Engineer: What surface of the target does the binder cover?

Analyst: An exposed strand of a SPOR domain-containing protein from Pyramidobacter, along with nearby helices and loops. The binder's fourth strand pairs with it, backbone to backbone. Every structure and binding outcome here is computed, and none is measured.

Engineer: The target sequence is: MRKSVFLMAVAGVFMGFGWRADHAVKMRKMENVETVTARYVAERAGRKDFFVVDLRGASPGGGQTAAYEVFLTPAQLESSEAAARLKRAGITSDAEIVLRGGSEEQTAAAAKRLLTLLNWNSLVVKRLATEP

The starting binder is: SNYTFKIDDKDKVLSEEMIERIRRELAEFMEEKGIPATVNMKIIRKDGKNIININVLKGDELVQAYEIIEEGELSSDELGEVIVEKIKEILEEL

This is the structural model for those sequences.
Amino acid sequence: MRKSVFLMAVAGVFMGFGWRADHAVKMRKMENVETVTARYVAERAGRKDFFVVDLRGASPGGGQTAAYEVFLTPAQLESSEAAARLKRAGITSDAEIVLRGGSEEQTAAAAKRLLTLLNWNSLVVKRLATEP
Amino acid sequence: SNYTFKIDDKDKVLSEEMIERIRRELAEFMEEKGIPATVNMKIIRKDGKNIININVLKGDELVQAYEIIEEGELSSDELGEVIVEKIKEILEEL
């Protein structure tokens, strides 16, 4: 019904446009951020625009950290300084972030924080799966 | 106003005129329907495709998240028209 109004506006050209749009465009609903594996991270470690944000706030056992690893507590992500902290770590809004550490609830909340108040794209925010 | 529309299009996939048209049409639509929401749109050009992420929030809560993938076949104006249509469809589901 509603599409007949489009057809009446520009019959010949719109018919071709409608068909091209149907073929050229796909839309899907994103209900959650994607969960990824440790292998996913290993394959991307060292890429310029890829980071792991670990919510434990510090490397386990105080060991060495890789350049792609950023440690931020949930409180630091909720603070008004969160965007500045990410930028200081070299993380732009175009960068892919895999959230790791903390509880599943904490990683879900951090993902929501990134998508909402920090305006990250849902395609570039992922959560590391907990291993069975 | 309870209506906010944010657009991030750093790759300039859409013309400035089309961005202003999108803002105007969606603000008018959201006001007319009384939809108190924030709509965040981010456009990325990648691998010859245009990828558009649309996040709808009520307050601070993400209530809808959609991905639109356009194969790089539409003009900037045609893509803008599709984006407006799709966002209106998303908002009508609220």
């Amino acid at each position: 019904m509603r599409k007949s109004v489009f057809l009446m506006a520009v019959a010949g050209v719109f018919m071709g446009f409608g068909w091209r749009a149907d073929h050229a465009v796909k839309m899907r609903k994103m209900e959650n951020v994607e969960t990824v594996t440790a292998r996913y991270v290993a394959e991307r470690a060292g890429r310029k625009d890829f980071f792991v944000v670990d919510l434990r706030g510090a490397s386990p056992g105080g060991g060495q950290t890789a350049a792609y690893e950023v440690f931020l507590t949930p409180a630091q992500l909720e603070s008004s300084e969160a965007a500045a902290r990410l930028k200081r770590a070299g993380i732009t809004s175009d960068a892919e972030i895999v959230l790791r550490g903390g509880s599943e609830e904490q990683t879900a909340a951090a993902a929501k924080r990134l998508l909402t108040l920090l305006n990250w794209n849902s395609l570039v925010v992922k959560r590391l799966a907990t291993e069975p | 106003s309870n209506y906010t529309f944010k657009i991030d299009d750093k790759d300039k996939v859409l013309s400035e005129e089309m961005i202003e048209r999108i803002r105007r049409e969606l603000a008018e639509f959201m006001e007319e329907k009384g939809i108190p929401a924030t709509v965040n749109m981010k456009i990325i050009r990648k691998d010859g495709k245009n990828i558009i992420n649309i996040n709808v929030l009520k307050g601070d809560e993400l209530v809808q998240a959609y991905e639109i993938i356009e194969e790089g076949e539409l003009s900037s104006d045609e893509l803008g028209e599709v984006i407006v249509e799709k966002i209106k469809e998303i908002l009508e589901e609220l």

Each mutant is compared with the parent, the best design so far. What does A65L+K86R do?

Analyst: It scores above the start and becomes the parent. Binder position 65, on strand 4, keeps its backbone hydrogen bond and packing with target Met30, while leucine also reaches target Asn32 and Ser122. On helix 2, arginine rests against target Met27 as lysine did. The extra leucine packing may explain the gain, but the substitutions aren't separated.

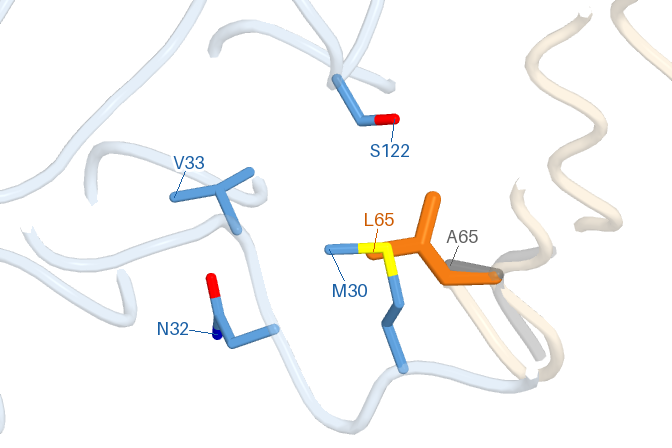
A65L with target Met30, Asn32, Val33 and Ser122; the old side chain is gray, the new one orange and the target's residues blue. These views use one predicted model apiece and draw its polar contacts as dashes; some don't hold up in repeat predictions, and the text doesn't count them.

Engineer: What about E70R+E78P+R86H?

Analyst: It ranks far lower, with no reliable binding mode. In the parent, binder Glu70 packs against target Val25, Glu78 forms a salt bridge with target Arg20, and Arg86 meets target Met27. Proline cannot make that salt bridge and could disrupt helix 2, though any of the three might be responsible.

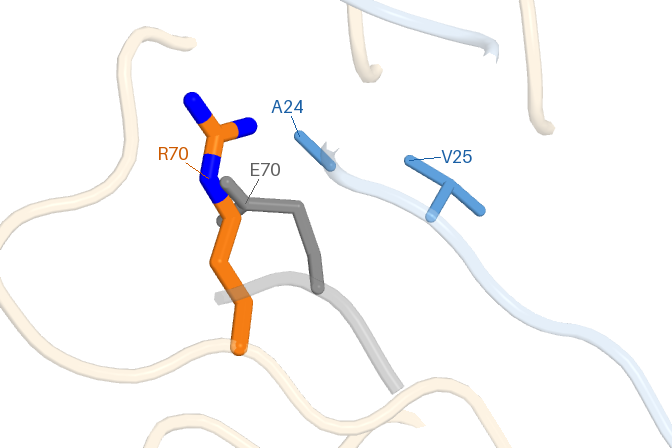
E70R, overlaid on the parent's pose, with target Ala24 and Val25.

Engineer: And L65I+E67Y, both on strand 4?

Analyst: Predicted affinity is much lower, and the binder's placement becomes uncertain. Tyrosine cannot replace binder Glu67's salt bridge with target Arg28, and isoleucine, branched close to the backbone, may fit differently against target Met30. Either could contribute.

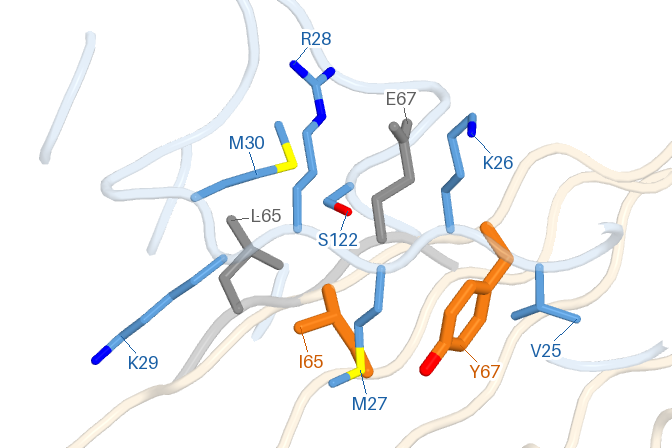
L65I+E67Y, overlaid on the parent's pose, with target Val25 through Met30 and Ser122.

Engineer: How does Q64L fare?

Analyst: It is predicted to stabilize the complex and is carried forward. On strand 4, glutamine's hydrogen bond to target Lys29 gives way to a leucine that only grazes it. Elsewhere, binder Lys6 and Ile7 gain hydrogen bonds to target Asn119 and Asn121, respectively. The benefit may therefore come from a shift in how the binder sits.

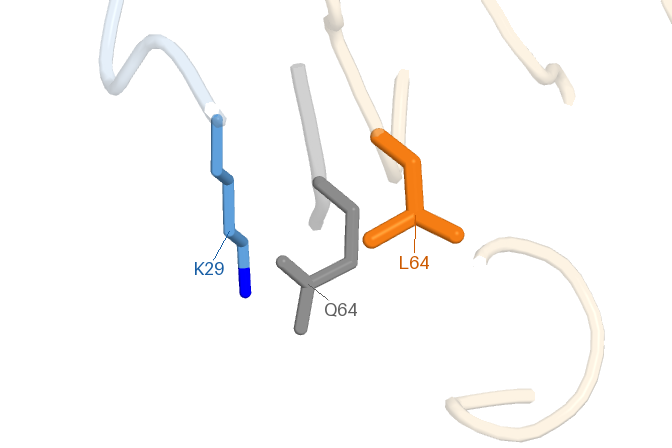
Q64L beside target Lys29.

Engineer: What happens with L57N on strand 3?

Analyst: This mutant scores far below the parent, and no dependable pose emerges. Binder Leu57 packs against target Thr116 and Asn119. A polar amide may be unable to replace that packing in this parent.

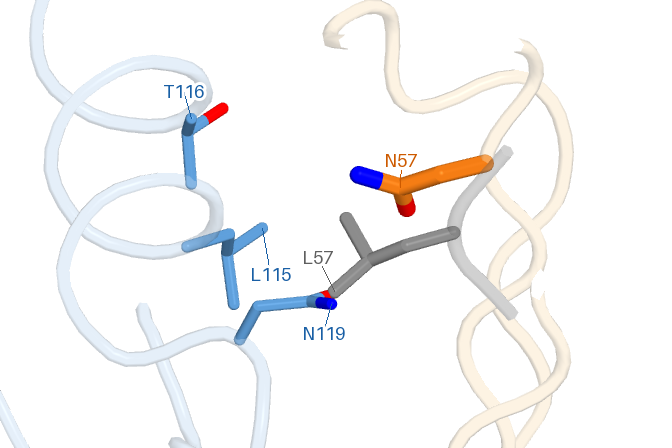
L57N with target Leu115, Thr116 and Asn119.

Engineer: And E70Q by itself?

Analyst: It is expected to reduce affinity. Glutamine drops the charge but still lies against target Val25. Nearby packing is lost, including binder Glu67 on target Arg28 and binder Leu74 on target Arg20, which suggests that the fit loosens in this background.

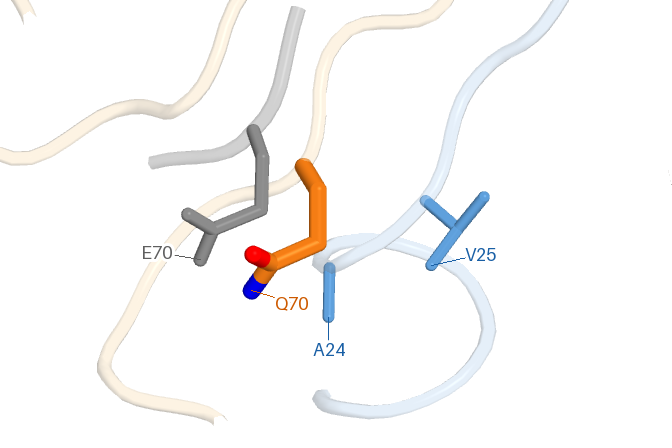
E70Q with target Ala24 and Val25.

Engineer: Where does D60L+E81D land?

Analyst: It ranks lower. Binder loop position 60 only brushes target Thr116 with either side chain, so leucine finds little to bury. On helix 2, the shorter Asp81 loses glutamate's contact with target Phe17. Binder Ile7 and Asn40 also lose hydrogen bonds to the target loop carrying Asn119 and Asn121.

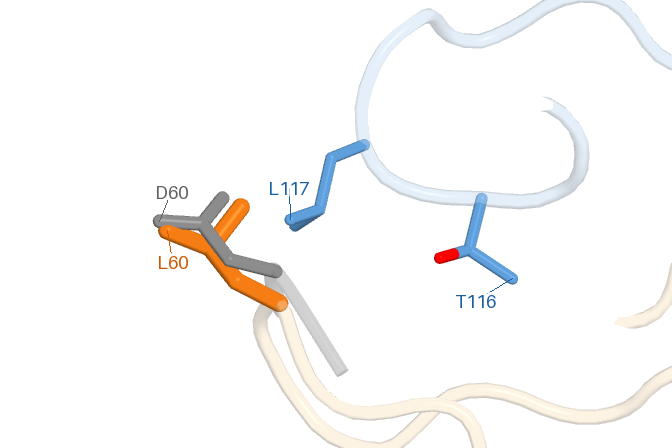
D60L with target Thr116 and Leu117.

Engineer: What about D8R+Y66S+E73Q?

Analyst: The combination is predicted to destabilize the complex greatly. Binder Tyr66 lies across target Met27, Arg28 and Lys29, whereas serine offers just a hydrogen bond to the Arg28 backbone. On strand 1, Arg8 removes a like-charge pairing with target Asp94 but gives up aspartate's contacts with target Asn121 and Ser122. Binder Gln73 still touches target Ala24. Both the lost ring and the lost aspartate are plausible causes.

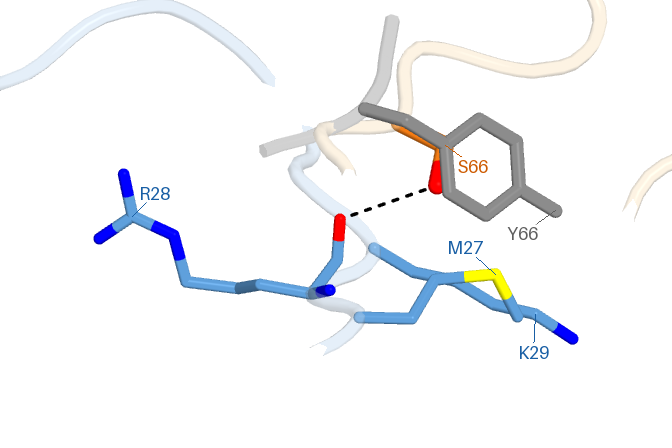
Y66S with target Met27, Arg28 and Lys29.

Engineer: How does T38D+E81D compare?

Analyst: It scores well below the parent. On strand 2, binder Thr38 makes marginal contact with target Asn119, and aspartate keeps none. Asp81 again misses target Phe17, while binder Lys6, Ile7 and Asp8 lose hydrogen bonds. Both mutants with E81D do poorly, but it never appears alone.

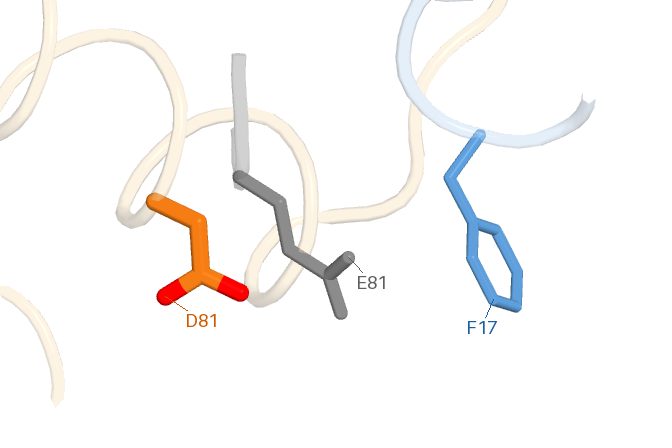
E81D beside target Phe17.

Engineer: And L57F+L65A?

Analyst: Predicted affinity is far lower. Binder Phe57 keeps target Thr116 but loses Asn119. Ala65 holds on to target Met30 but cannot reach Asn32 and Val33, which leucine covers in this parent. That fits the idea that position 65 benefits from reach, although phenylalanine may share the blame.

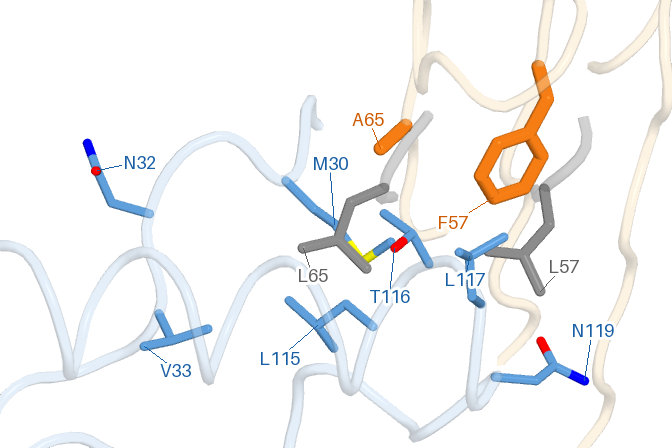
L57F+L65A with target Met30, Asn32, Val33, Leu115, Thr116, Leu117 and Asn119.

Engineer: What does D60L+E70Q give?

Analyst: It ranks below the parent, as E70Q alone does. Binder Leu60 skims target Thr116 and Leu117, and Gln70 stays on target Val25. Binder Gly72 gains a backbone hydrogen bond to target Ala24, but Glu73 loses its packing there. The leucine seems too peripheral to compensate.

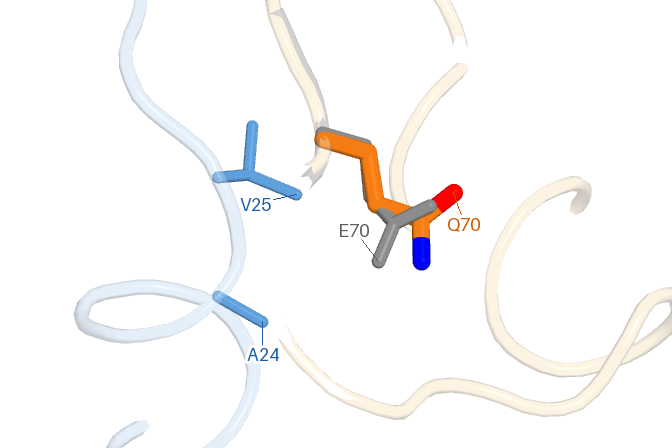
E70Q with target Ala24 and Val25.

Engineer: What about I68F, in the middle of strand 4?

Analyst: It is expected to reduce affinity sharply, and the complex has no trustworthy arrangement. Binder Ile68 packs against target Met27, between two binder residues that hydrogen-bond to the target's backbone. A rigid, larger ring may crowd that spot and disturb the pairing.

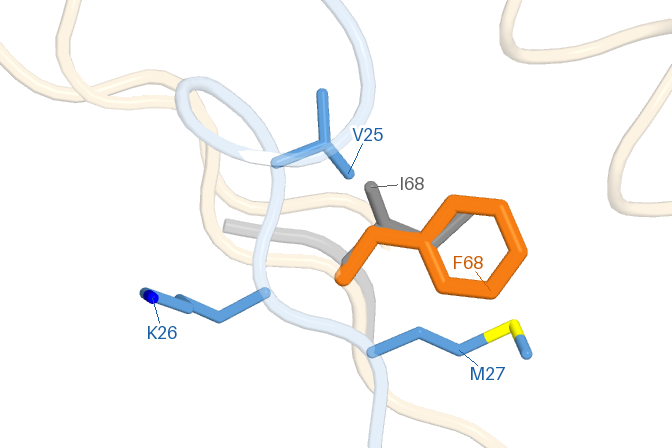
I68F with target Val25, Lys26 and Met27.

Engineer: And L65I+E67G+E71F?

Analyst: This one scores far below the parent. All three positions keep their backbone hydrogen bonds, and binder Phe71 adds packing on target Lys26. However, Ile65 loses target Asn32 and Val33, while Gly67 loses both packing and the salt bridge with target Arg28. Glycine also makes strands more flexible. Backbone pairing alone appears insufficient.

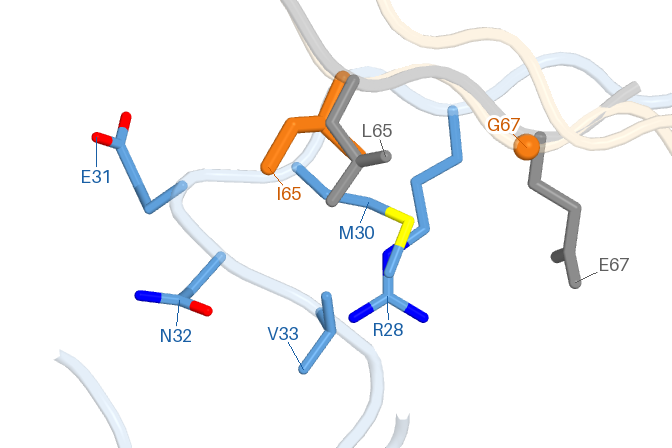
L65I+E67G with target Arg28, Met30, Glu31, Asn32 and Val33.

Engineer: What happens with L57N+K58R+E70Q?

Analyst: It is expected to enhance affinity and becomes the parent. Binder Asn57 hydrogen-bonds to the backbone of target Leu115 and packs on Thr116. Gln70 remains on target Val25, and position 58, on strand 3, has no lasting target contact as lysine or arginine. Binder Asn40 gains hydrogen bonds to target Asn119 and Asn121, while Lys6, Ile7 and Asp8 lose contacts with that region.

L57N and E70Q each rank lower alone, so their effects depend on context. A rearranged polar network may explain the gain, but K58R is never isolated and cannot take the credit.

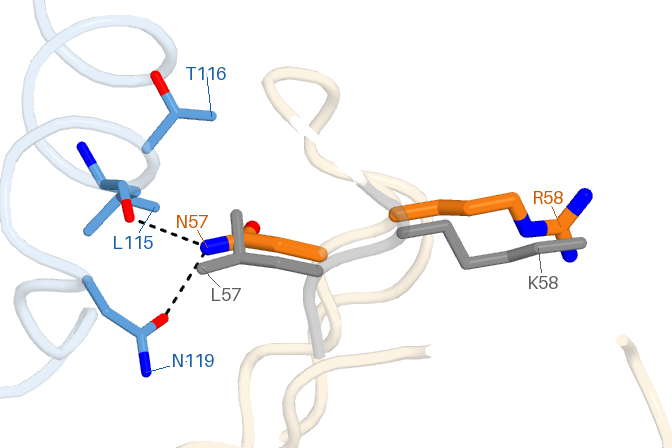
L57N+K58R with target Leu115, Thr116 and Asn119.

Engineer: How does E71L+E78L+V82I do?

Analyst: It ranks much lower. Binder Leu71 keeps the backbone bond to target Ala24, and Ile82 on helix 2 still meets target Val25. Leu78 loses the contact that glutamate now makes with target Trp19, and binder Asn40 loses its hold on target Asn121. The added hydrophobic groups find no new partners, which may leave those losses uncompensated.

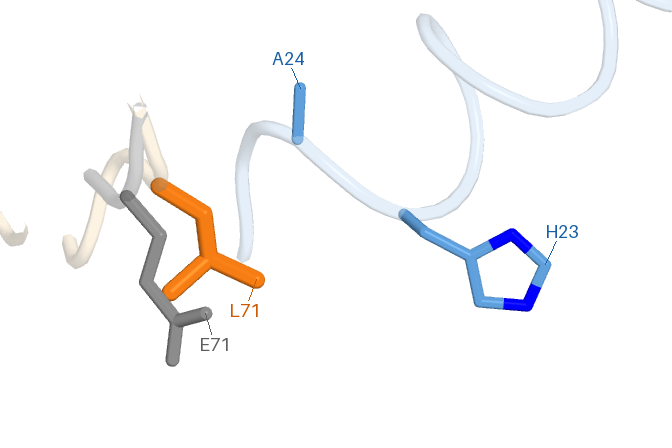
E71L with target His23 and Ala24.

Engineer: And E78Y+R86M, both on helix 2?

Analyst: Predicted affinity is essentially unchanged, so the parent stays. Binder Tyr78 preserves packing on target Trp19. Met86 covers target Val25 as well as Met27, while binder Val82 loses Val25. Packing seems merely redistributed, and neither charge looks essential when the two are replaced together.

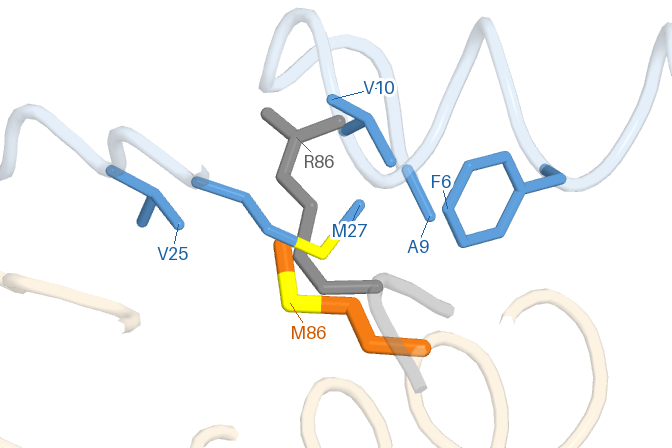
R86M with target Phe6, Ala9, Val10, Val25 and Met27.

Engineer: What about I54L on strand 3?

Analyst: It is predicted to destabilize the complex. Neither side chain stays in contact with the target, so direct contacts don't explain it. Binder Glu73 and Leu74 shift from target His23, with Leu74 moving to Ala24, perhaps because the binder's internal packing changes.

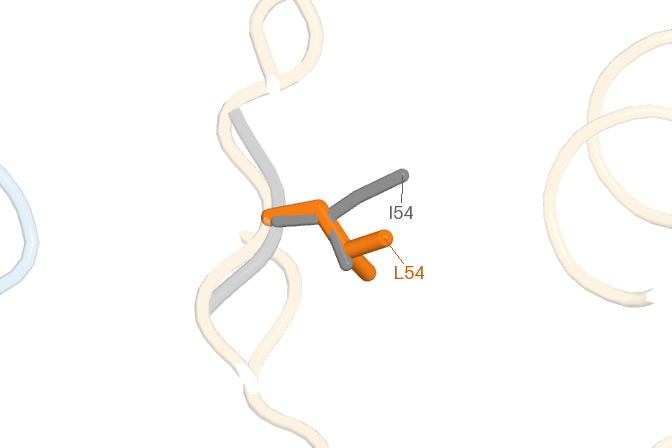
I54L, with no target residue close enough to be drawn.

Engineer: And Y66F?

Analyst: It scores far below the parent, with no credible docked structure. Binder Tyr66 packs across target Met27, Arg28 and Lys29, and phenylalanine lacks only its hydroxyl. That group may suit the charged surroundings, but it shows no hydrogen bond to the target, so the size of the drop is unexplained.

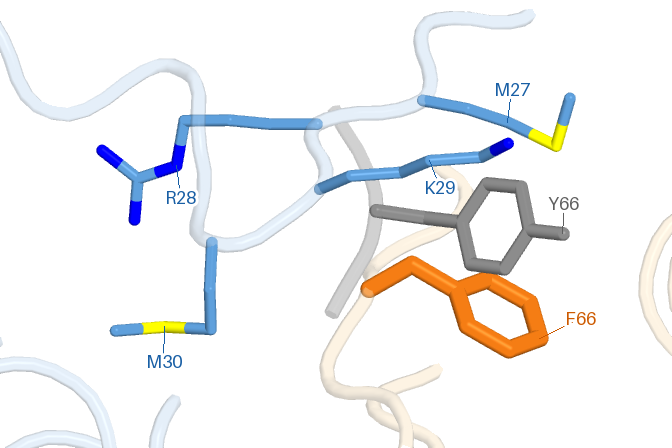
Y66F with target Met27, Arg28, Lys29 and Met30.

Engineer: Which design is best overall?

Analyst: The one carrying L57N+K58R+Q64L+A65L+E70Q+K86R. It ranks far higher than the start, and its interface is predicted with confidence.

Its sequence is: SNYTFKIDDKDKVLSEEMIERIRRELAEFMEEKGIPATVNMKIIRKDGKNIININVNRGDELVLLYEIIQEGELSSDELGEVIVERIKEILEEL

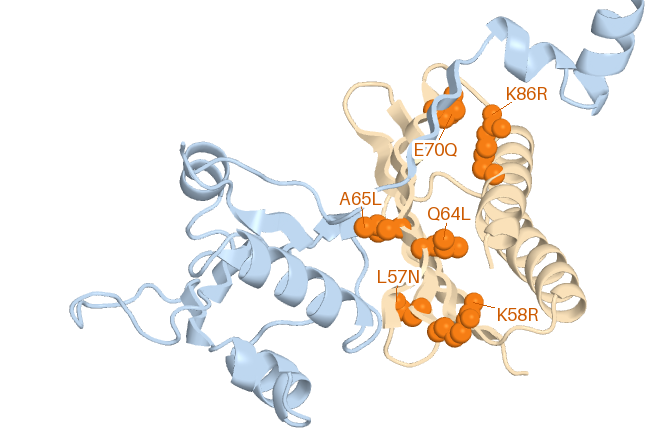
The whole final complex, with the target pale blue, the binder pale orange and side chains that differ from the start as orange spheres.

Engineer: So what does this target want from a binder?

Analyst: The predictions favor a strand whose positions 65, 67, 69 and 71 pair with the backbone of target Met30, Arg28, Lys26 and Ala24. Along it, they favor leucine at 64, leucine at 65 reaching past target Met30, tyrosine at 66, glutamate at 67 for target Arg28, and isoleucine at 68 against target Met27. Binder helix 2 adds packing on target Trp19, Val25 and Met27, with some latitude among long or bulky side chains at 78 and 86.

Target residues Leu115 through Ser122 are met largely by hydrogen bonds from binder Asn40, Asn53, Asn55 and Asn57, although Asn57 is favored only together with Arg58 and Gln70.

The predictions argue against phenylalanine at binder position 66 or 68 and leucine at 54. Less specifically, they disfavor combinations that shrink position 65, remove the salt bridge at 67, shorten 81 or put proline in helix 2.